Q: What is the target?

A: It is mitochondrial Cx9C motif-containing protein 4 from Pucciniomycotina fungi, or possibly one domain of it.

Q: Here is the target sequence: MALSDDPPCQAEACAIQDCLMAKNYQESRCLGVIDRLYACCDSMYKKDSNAHSTACPKPSVVARKLKERDERGGSKK

And here is the starting antibody Fv: VH: EVQLEESGGGLVTPGGSLRLSCAASGYTIFFFAMSWVRQTPEKRLEWVAFIIPLNGEKSYPDTVKGRFTISRDDAKNTLYLQMSSLQSEDTAMYYCTRHNHYSFHYWGRGTTLTVSS VL: QAVVTQESALTTSPGETVTLTCRSSTGAITDSNYANWVQEKPDHLFTGLIGATSKRLAGVPVRFSGSLIGGKAALTITGAQTEDEAIYFCALFHKNRAVFGGGTKLTVL

The two are predicted to dock like this:
Amino acid sequence: MALSDDPPCQAEACAIQDCLMAKNYQESRCLGVIDRLYACCDSMYKKDSNAHSTACPKPSVVARKLKERDERGGSKK
Amino acid sequence: EVQLEESGGGLVTPGGSLRLSCAASGYTIFFFAMSWVRQTPEKRLEWVAFIIPLNGEKSYPDTVKGRFTISRDDAKNTLYLQMSSLQSEDTAMYYCTRHNHYSFHYWGRGTTLTVSS
Amino acid sequence: QAVVTQESALTTSPGETVTLTCRSSTGAITDSNYANWVQEKPDHLFTGLIGATSKRLAGVPVRFSGSLIGGKAALTITGAQTEDEAIYFCALFHKNRAVFGGGTKLTVL
């Protein structure tokens, strides 16, 4: 049996917690790690529309968060 | 500093309902798993609800399943426990706790629920 | 549901090494059970010490360590101190469900 207990994007989700704990919960210092989770989840949903992961919010939340990332690319949110 | 503050406990008659709140500060609850754990008058700890970070899936032991609902309001940074069909066995001190992954790390000071005729 | 069993009480002295154990009725405890150790001090002051079998949580003194020994989870206090007098609970996960042990009252004399 292959990997059965490693949901998609779990590593990215764990990295967010590790970053926040290391950066005294300063989210602005962890945006890169947070954005990587949403990018991972978006990729999962595009590859298989029926995909599910406990590490991934609903597709609508992922889409909204990636739009917020793109808007940060040249301005402060 | 991570802090958790429970509220909403009280005296309820059997069959009644009550909602507990847990105000979290010092971190964003969306990114971390949280639990409700109760300590009975016999000093036993019982896990009663779990919500994972991000996607927010929930789990419950059979003793409370269908009667208790954990939820979070990310805008208020607050965790809830909605309890219904309360029984005398639900009498306990209720704690919210924030996980570091699966580790029960930070705990609140608790709020008391008494179910009595 | 699994029953998680701990010693009801243990006594040690300052400077001594003491080990508390945690056993599951369903069989040997493994790393997939993410064994937790939680300390309760008066009045209802709970704090996590150890998670994932052996990971010391932030703020926890280095004298506390966790391990698996002979199919049981173990909390070892190396060089116990008087302030370590407390009740210690273990908890085991099976997927996203947790079960607590009955707690061990540690007395430090």

Where do they meet?

A: The modelled site is a largely hydrophobic helical surface around target Ile16, Leu20 and Ile34, flanked by Tyr25 and Glu27 and by a loop spanning Thr54 to Pro57. Antibody residues are marked HC or LC for heavy or light chain, and each chain is numbered sequentially. All structures and outcomes here come from computational prediction, with no assay behind them.

Q: Does HC Gly26Gln leave binding unchanged?

A: No, predicted binding goes down. In the first HC binding loop, glycine and glutamine alike only graze target Tyr25, while HC Phe32 loses contact with target Met21. The loop may depend on glycine's backbone freedom. The start remains the parent sequence, which changes only when a design improves on it.

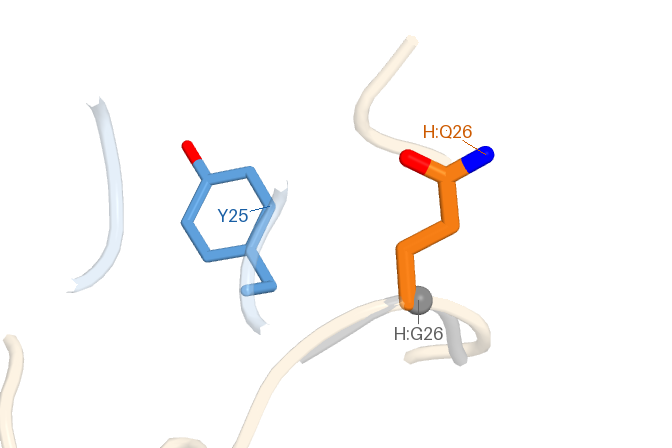
HC Gly26Gln beside target Tyr25, with the old residue gray, the new one orange and target residues blue. The close-ups each come from a single predicted structure, whose polar contacts are dashed; some don't hold up in repeat predictions, and the text doesn't count them.

Q: Does HC Phe32Met strengthen binding?

A: No, binding is predicted to weaken. Phenylalanine rests against target Gln17, Leu20, Met21 and Tyr25, a patch that methionine only skims. HC Phe31 also loses its backbone hydrogen bond to target Gln17. A flexible chain probably cannot replace the ring's broad face.

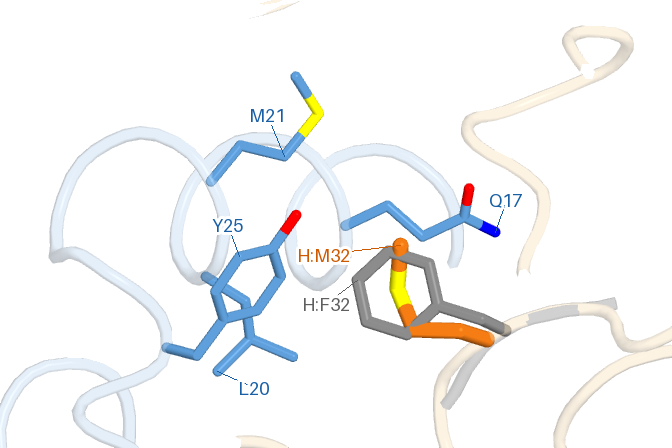
HC Phe32Met with target Gln17, Leu20, Met21 and Tyr25.

Q: What's the likely effect of HC Phe32Ile?

A: A large predicted loss in binding. Isoleucine hardly reaches the patch the ring covers. HC Phe31 gains contact with target Glu27, but HC Leu54 leaves target Ala13. Hydrophobicity alone seems insufficient here.

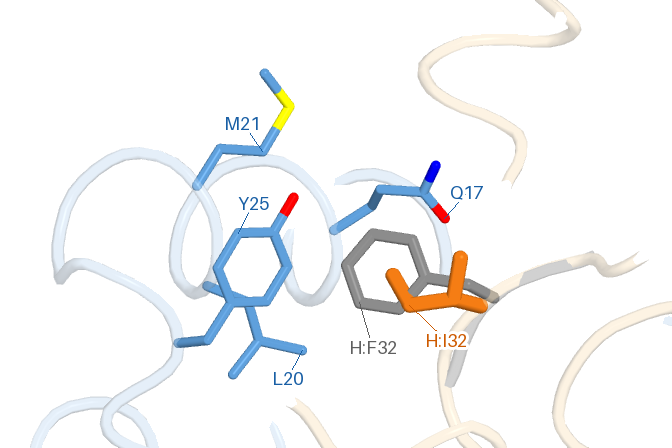
HC Phe32Ile with target Gln17, Leu20, Met21 and Tyr25.

Q: How would binding shift if the antibody took on HC Phe30Ile?

A: It would be expected to weaken sharply. Phenylalanine lies against target Pro57, a favorable kind of pairing for aromatic rings. The mutant cannot be placed reliably on the target, so its contacts offer no explanation.

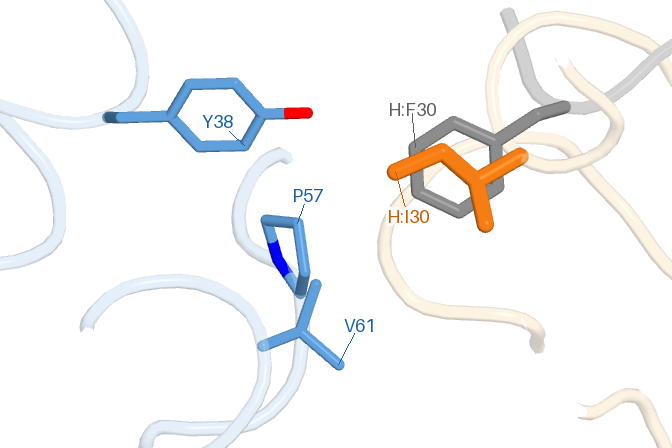
HC Phe30Ile with target Tyr38, Pro57 and Val61.

Q: Does HC Gly26Ile leave binding unchanged?

A: No, computed binding drops. Isoleucine brushes target Tyr25 just as glycine does, so the contacts don't explain the loss. Its branched side chain may restrict the loop's backbone.

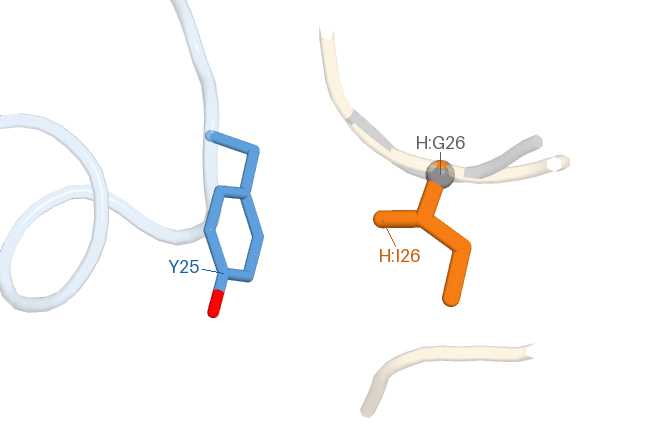
HC Gly26Ile beside target Tyr25.

Q: Does HC Gly26Phe + HC Thr28Arg + HC Phe32Asn strengthen binding?

A: No, predicted binding gets much weaker. This design replaces the flexible glycine, the threonine that hydrogen-bonds to target Glu27, and the ring against target Leu20 and Tyr25. No dependable arrangement of the complex emerges, and the blame cannot be assigned to one mutation.

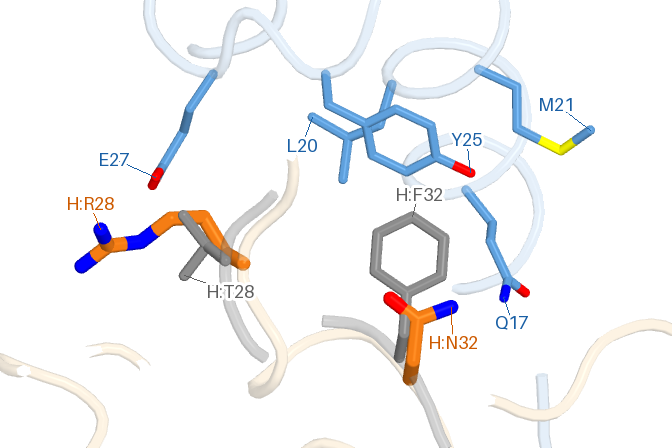
HC Phe32Asn + HC Thr28Arg with target Gln17, Leu20, Met21, Tyr25 and Glu27.

Q: What's the likely effect of HC Phe30Leu?

A: A steep loss in modelled binding. Leucine keeps contact with target Pro57 and adds Tyr38, and its neighbors make some gains too. However, HC Val2 and HC Tyr27 come off target Tyr25, and HC Phe31 leaves target Leu20. Since isoleucine also fares badly, the ring may help seat the whole loop.

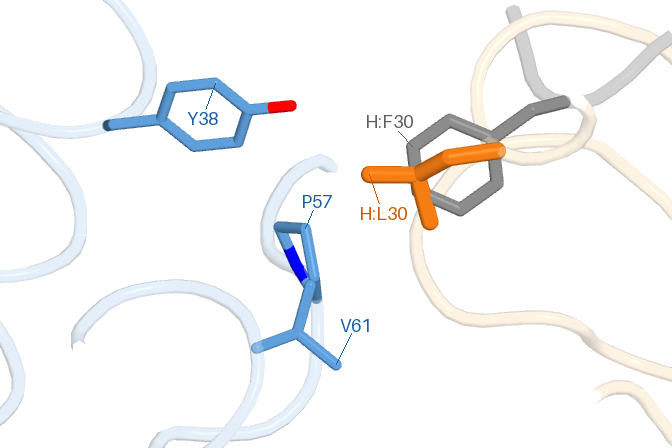
HC Phe30Leu with target Tyr38, Pro57 and Val61.

Q: How would binding shift with HC Tyr27Thr?

A: It is predicted to weaken greatly. Tyrosine presses against target Tyr25, which the smaller threonine scarcely reaches. HC Phe32 also loses target Met21, and a new contact between LC Asn96 and target Met1 apparently cannot compensate. Contact between the aromatic rings probably matters in this parent sequence.

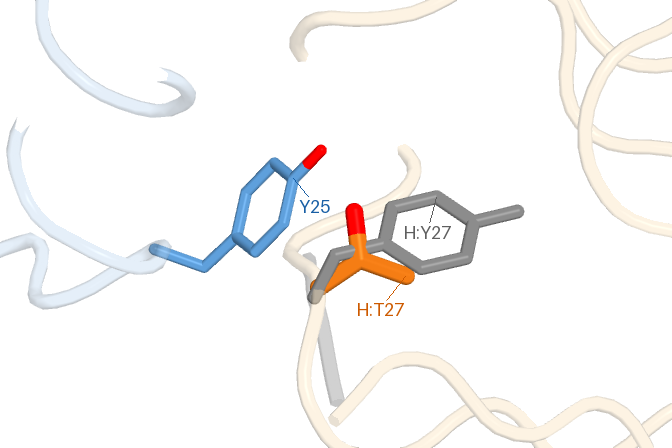
HC Tyr27Thr beside target Tyr25.

Q: Does HC Gly26Arg leave binding unchanged?

A: No, predicted binding falls. Contact with target Tyr25 stays marginal, HC Thr28 loses its hydrogen bond to target Glu27, and HC Phe32 separates from target Met21. Polar, hydrophobic and charged replacements all do worse, suggesting that glycine supports the loop's shape.

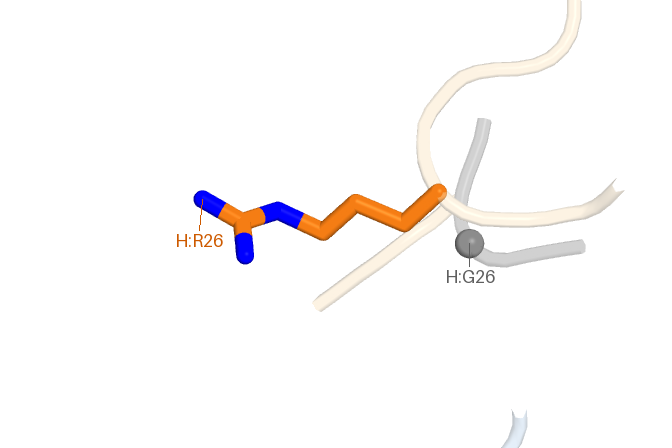
HC Gly26Arg, with the earlier antibody overlaid on the new pose and no target residue near enough to draw.

Q: Does HC Leu54Phe + HC His105Ala + LC Asp31Thr strengthen binding?

A: Yes, it strengthens predicted binding and becomes the parent sequence. In the second HC loop, phenylalanine keeps leucine's contacts with target Ala13, Leu37 and Ala55, and trades Pro57 for Ile16. HC Phe31 also picks up target Glu27. The other mutated positions have no persistent target contact before or after. A better fit to the hydrophobic helical surface is plausible, but this design isolates none of the mutations.

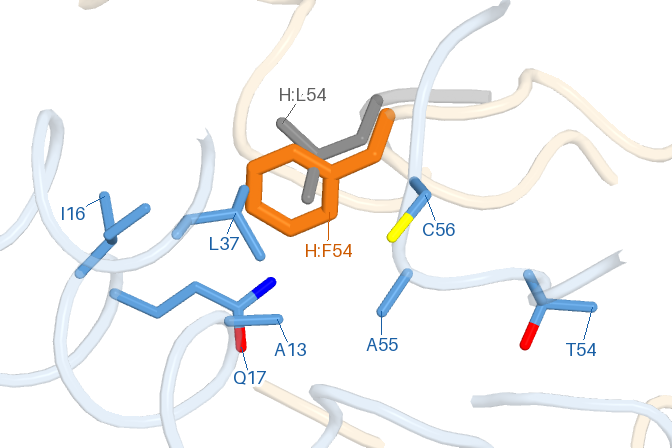
HC Leu54Phe among target residues including Ala13, Ile16, Leu37 and Ala55.

Q: What's the likely effect of HC Tyr27Leu + HC Phe31Met + HC Asn100Thr?

A: A large loss in computed binding. HC Leu27 gives up target Tyr25 and merely grazes Glu27. HC Met31 keeps target Ile16, Ile34 and the backbone bond to Gln17, but drops Leu20 and Glu27. HC Thr100 meets target Tyr25, whereas asparagine only brushes Met21. The antibody shifts, gaining contacts through HC Thr28 and HC Phe30 while losing others through HC Val2 and HC Phe32. Removing the rings may be costly, though the effects cannot be separated.

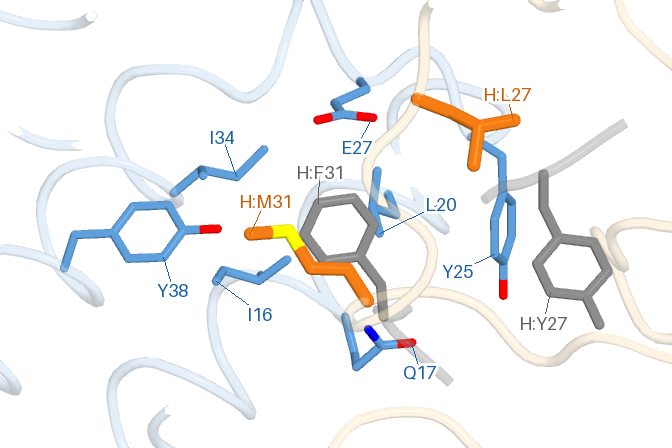
HC Phe31Met + HC Tyr27Leu among target residues including Ile16, Leu20, Tyr25, Glu27 and Ile34.

Q: How would binding shift with LC Asn33Asp?

A: It would be expected to stay about the same. Neither residue makes lasting contact with the target from this spot in the first LC loop, so the added charge presumably has little to act on. The mutation is not kept.

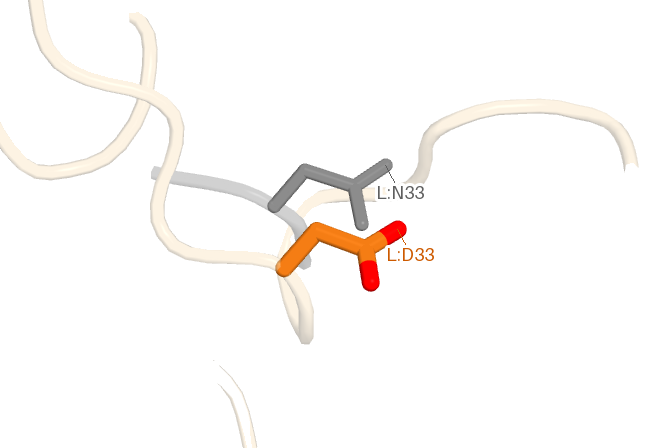
LC Asn33Asp, with no target residue near enough to draw.

Q: Does HC Asn55Ser leave binding unchanged?

A: No, predicted binding goes up, and serine joins the parent sequence. Asparagine leans on target Thr54 while hydrogen-bonding to the backbone of target Ser53. Serine keeps that packing and bonds to the backbone of Thr54 itself, which may suit the geometry of this target loop better.

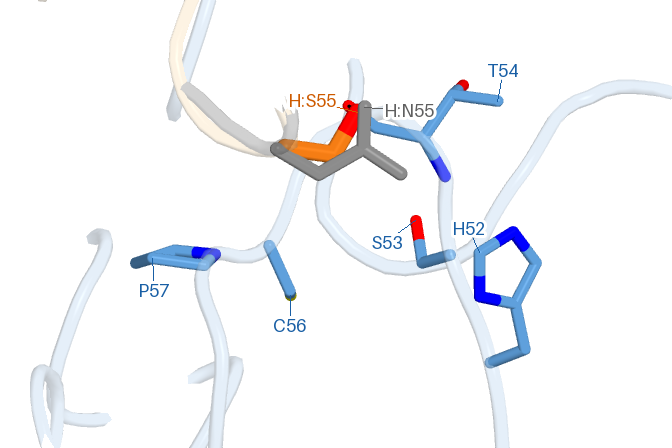
HC Asn55Ser with target His52, Ser53, Thr54, Cys56 and Pro57.

Q: Does HC Phe32Tyr strengthen binding?

A: Yes, modelled binding strengthens, and the mutation is carried forward. Tyrosine keeps target Leu20, gives up Gln17, Met21 and Tyr25, and hydrogen-bonds to target Glu27. The antibody resettles: HC Thr28 adds a backbone bond to target Glu27, and HC Phe30 gains target Ala55 and Cys56. Meanwhile HC Val2 and HC Tyr27 leave target Tyr25, and HC Phe31 leaves target Leu20. The benefit probably comes from retaining a ring while offering the carboxylate a hydroxyl.

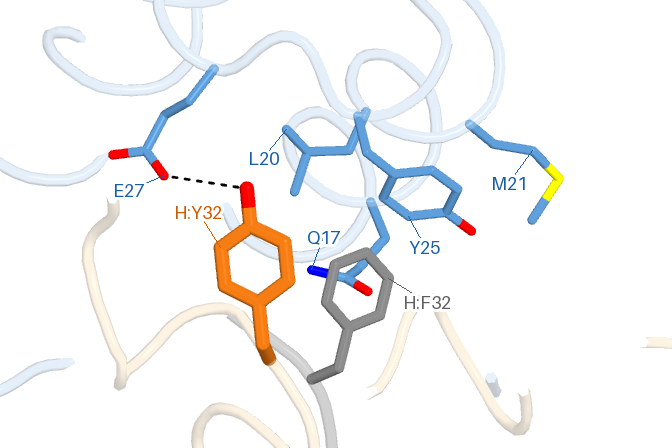
HC Phe32Tyr with target Gln17, Leu20, Met21, Tyr25 and Glu27.

Q: What's the likely effect of HC Asn100Asp?

A: No real change is predicted. In the third HC loop, asparagine now sits against target Tyr25, and the similarly shaped aspartate does likewise. The charge seems to matter little, and the parent sequence keeps asparagine.

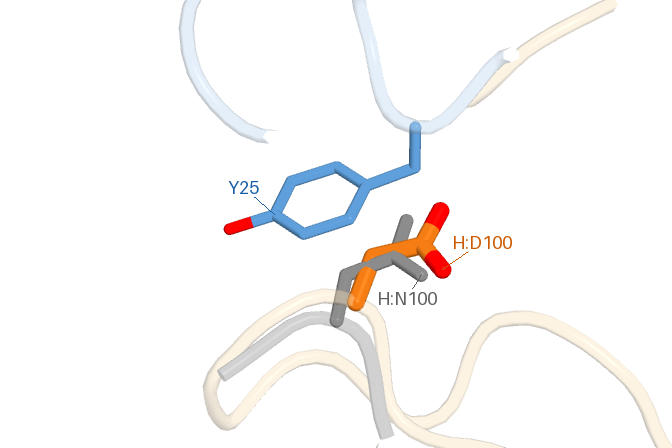
HC Asn100Asp beside target Tyr25.

Q: How would binding shift with HC Ser55Asp?

A: It is predicted to hold roughly steady, so serine stays. In the current pose serine simply rests on target Thr54, and aspartate keeps this contact while adding a hydrogen bond between their backbones. HC Pro53 gains target Gln17, but HC Phe54 loses target Ile16, so the changes may cancel.

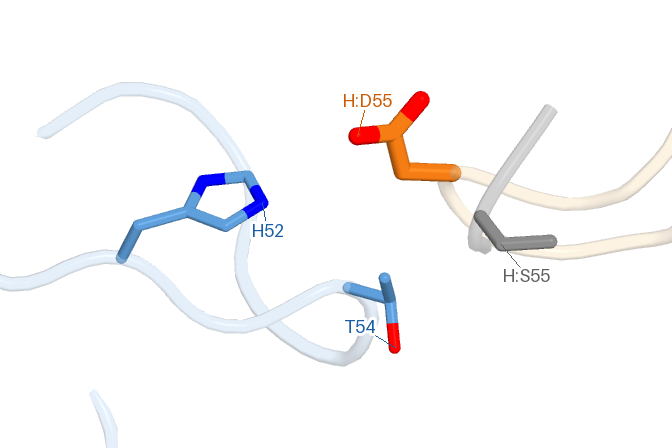
HC Ser55Asp with target His52 and Thr54.

Q: Does HC Ser55Gly leave binding unchanged?

A: No, computed binding falls sharply, and serine is retained. Without a side chain, most of the contact with target Thr54 disappears. Glycine may also make this antibody loop too mobile.

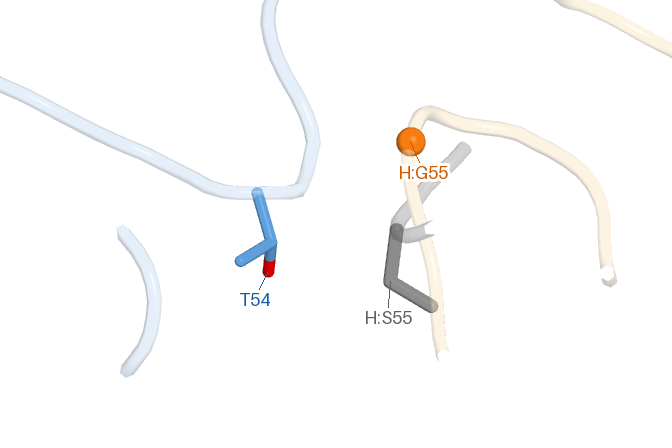
HC Ser55Gly beside target Thr54.

Q: Does HC Phe54Val strengthen binding?

A: No, predicted binding stays about the same, and phenylalanine remains. Valine holds target Ala13 and Ala55 but loses Ile16 and Gln17. HC Pro53 takes up target Gln17 and HC Tyr32 adds packing against target Glu27, while HC Ser55 slips off target Thr54. The ring looks dispensable here, a further reason not to credit HC Leu54Phe alone for the earlier gain.

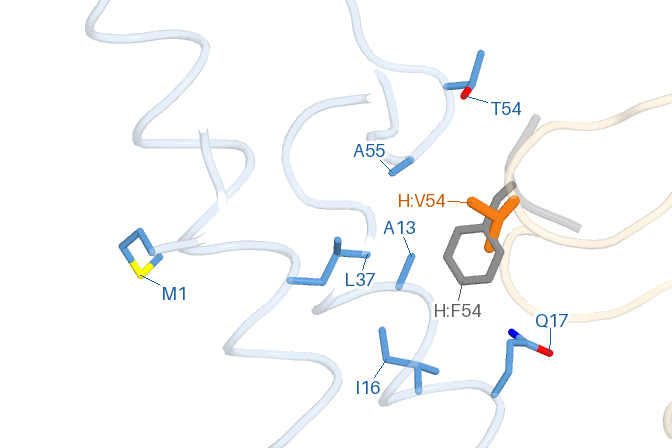
HC Phe54Val among target residues including Ala13, Ile16, Gln17 and Ala55.

Q: Which design is best overall?

A: It carries HC Phe32Tyr + HC Leu54Phe + HC Asn55Ser + HC His105Ala + LC Asp31Thr. It is predicted to bind far better than the start, and its interface is modelled with confidence.

Its sequence is: VH: EVQLEESGGGLVTPGGSLRLSCAASGYTIFFYAMSWVRQTPEKRLEWVAFIIPFSGEKSYPDTVKGRFTISRDDAKNTLYLQMSSLQSEDTAMYYCTRHNHYSFAYWGRGTTLTVSS VL: QAVVTQESALTTSPGETVTLTCRSSTGAITTSNYANWVQEKPDHLFTGLIGATSKRLAGVPVRFSGSLIGGKAALTITGAQTEDEAIYFCALFHKNRAVFGGGTKLTVL

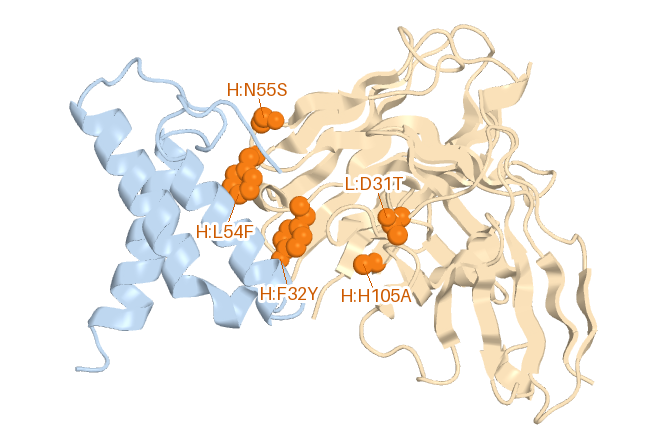
The whole final complex, with the target pale blue, the antibody pale orange and side chains that differ from the start as orange spheres.

Q: What does this target want from a binder?

A: The predictions favor an interface carried by the heavy chain, with aromatic rings at its center. HC Phe30 covers target Ala55, Cys56 and Pro57. HC Phe31, never mutated alone, lies against target Ile16, Ile34, Leu37 and Tyr38, and its backbone bonds to target Gln17. HC Tyr32 supplies a ring for target Leu20 and joins HC Thr28 in hydrogen-bonding to target Glu27.

They allow more latitude nearby. HC position 54 accepts hydrophobic phenylalanine or valine against target Ala13 and Ala55, HC position 55 suits serine or aspartate against target Thr54, and HC position 100 takes asparagine or aspartate against target Tyr25. The framework adds a backbone hydrogen bond from HC Ala75 to target Arg64.

They argue against aliphatic replacements at HC positions 30 and 32, and against glycine at HC position 55. Judging from the earlier pose, they also favor leaving HC Gly26 and HC Tyr27 in place.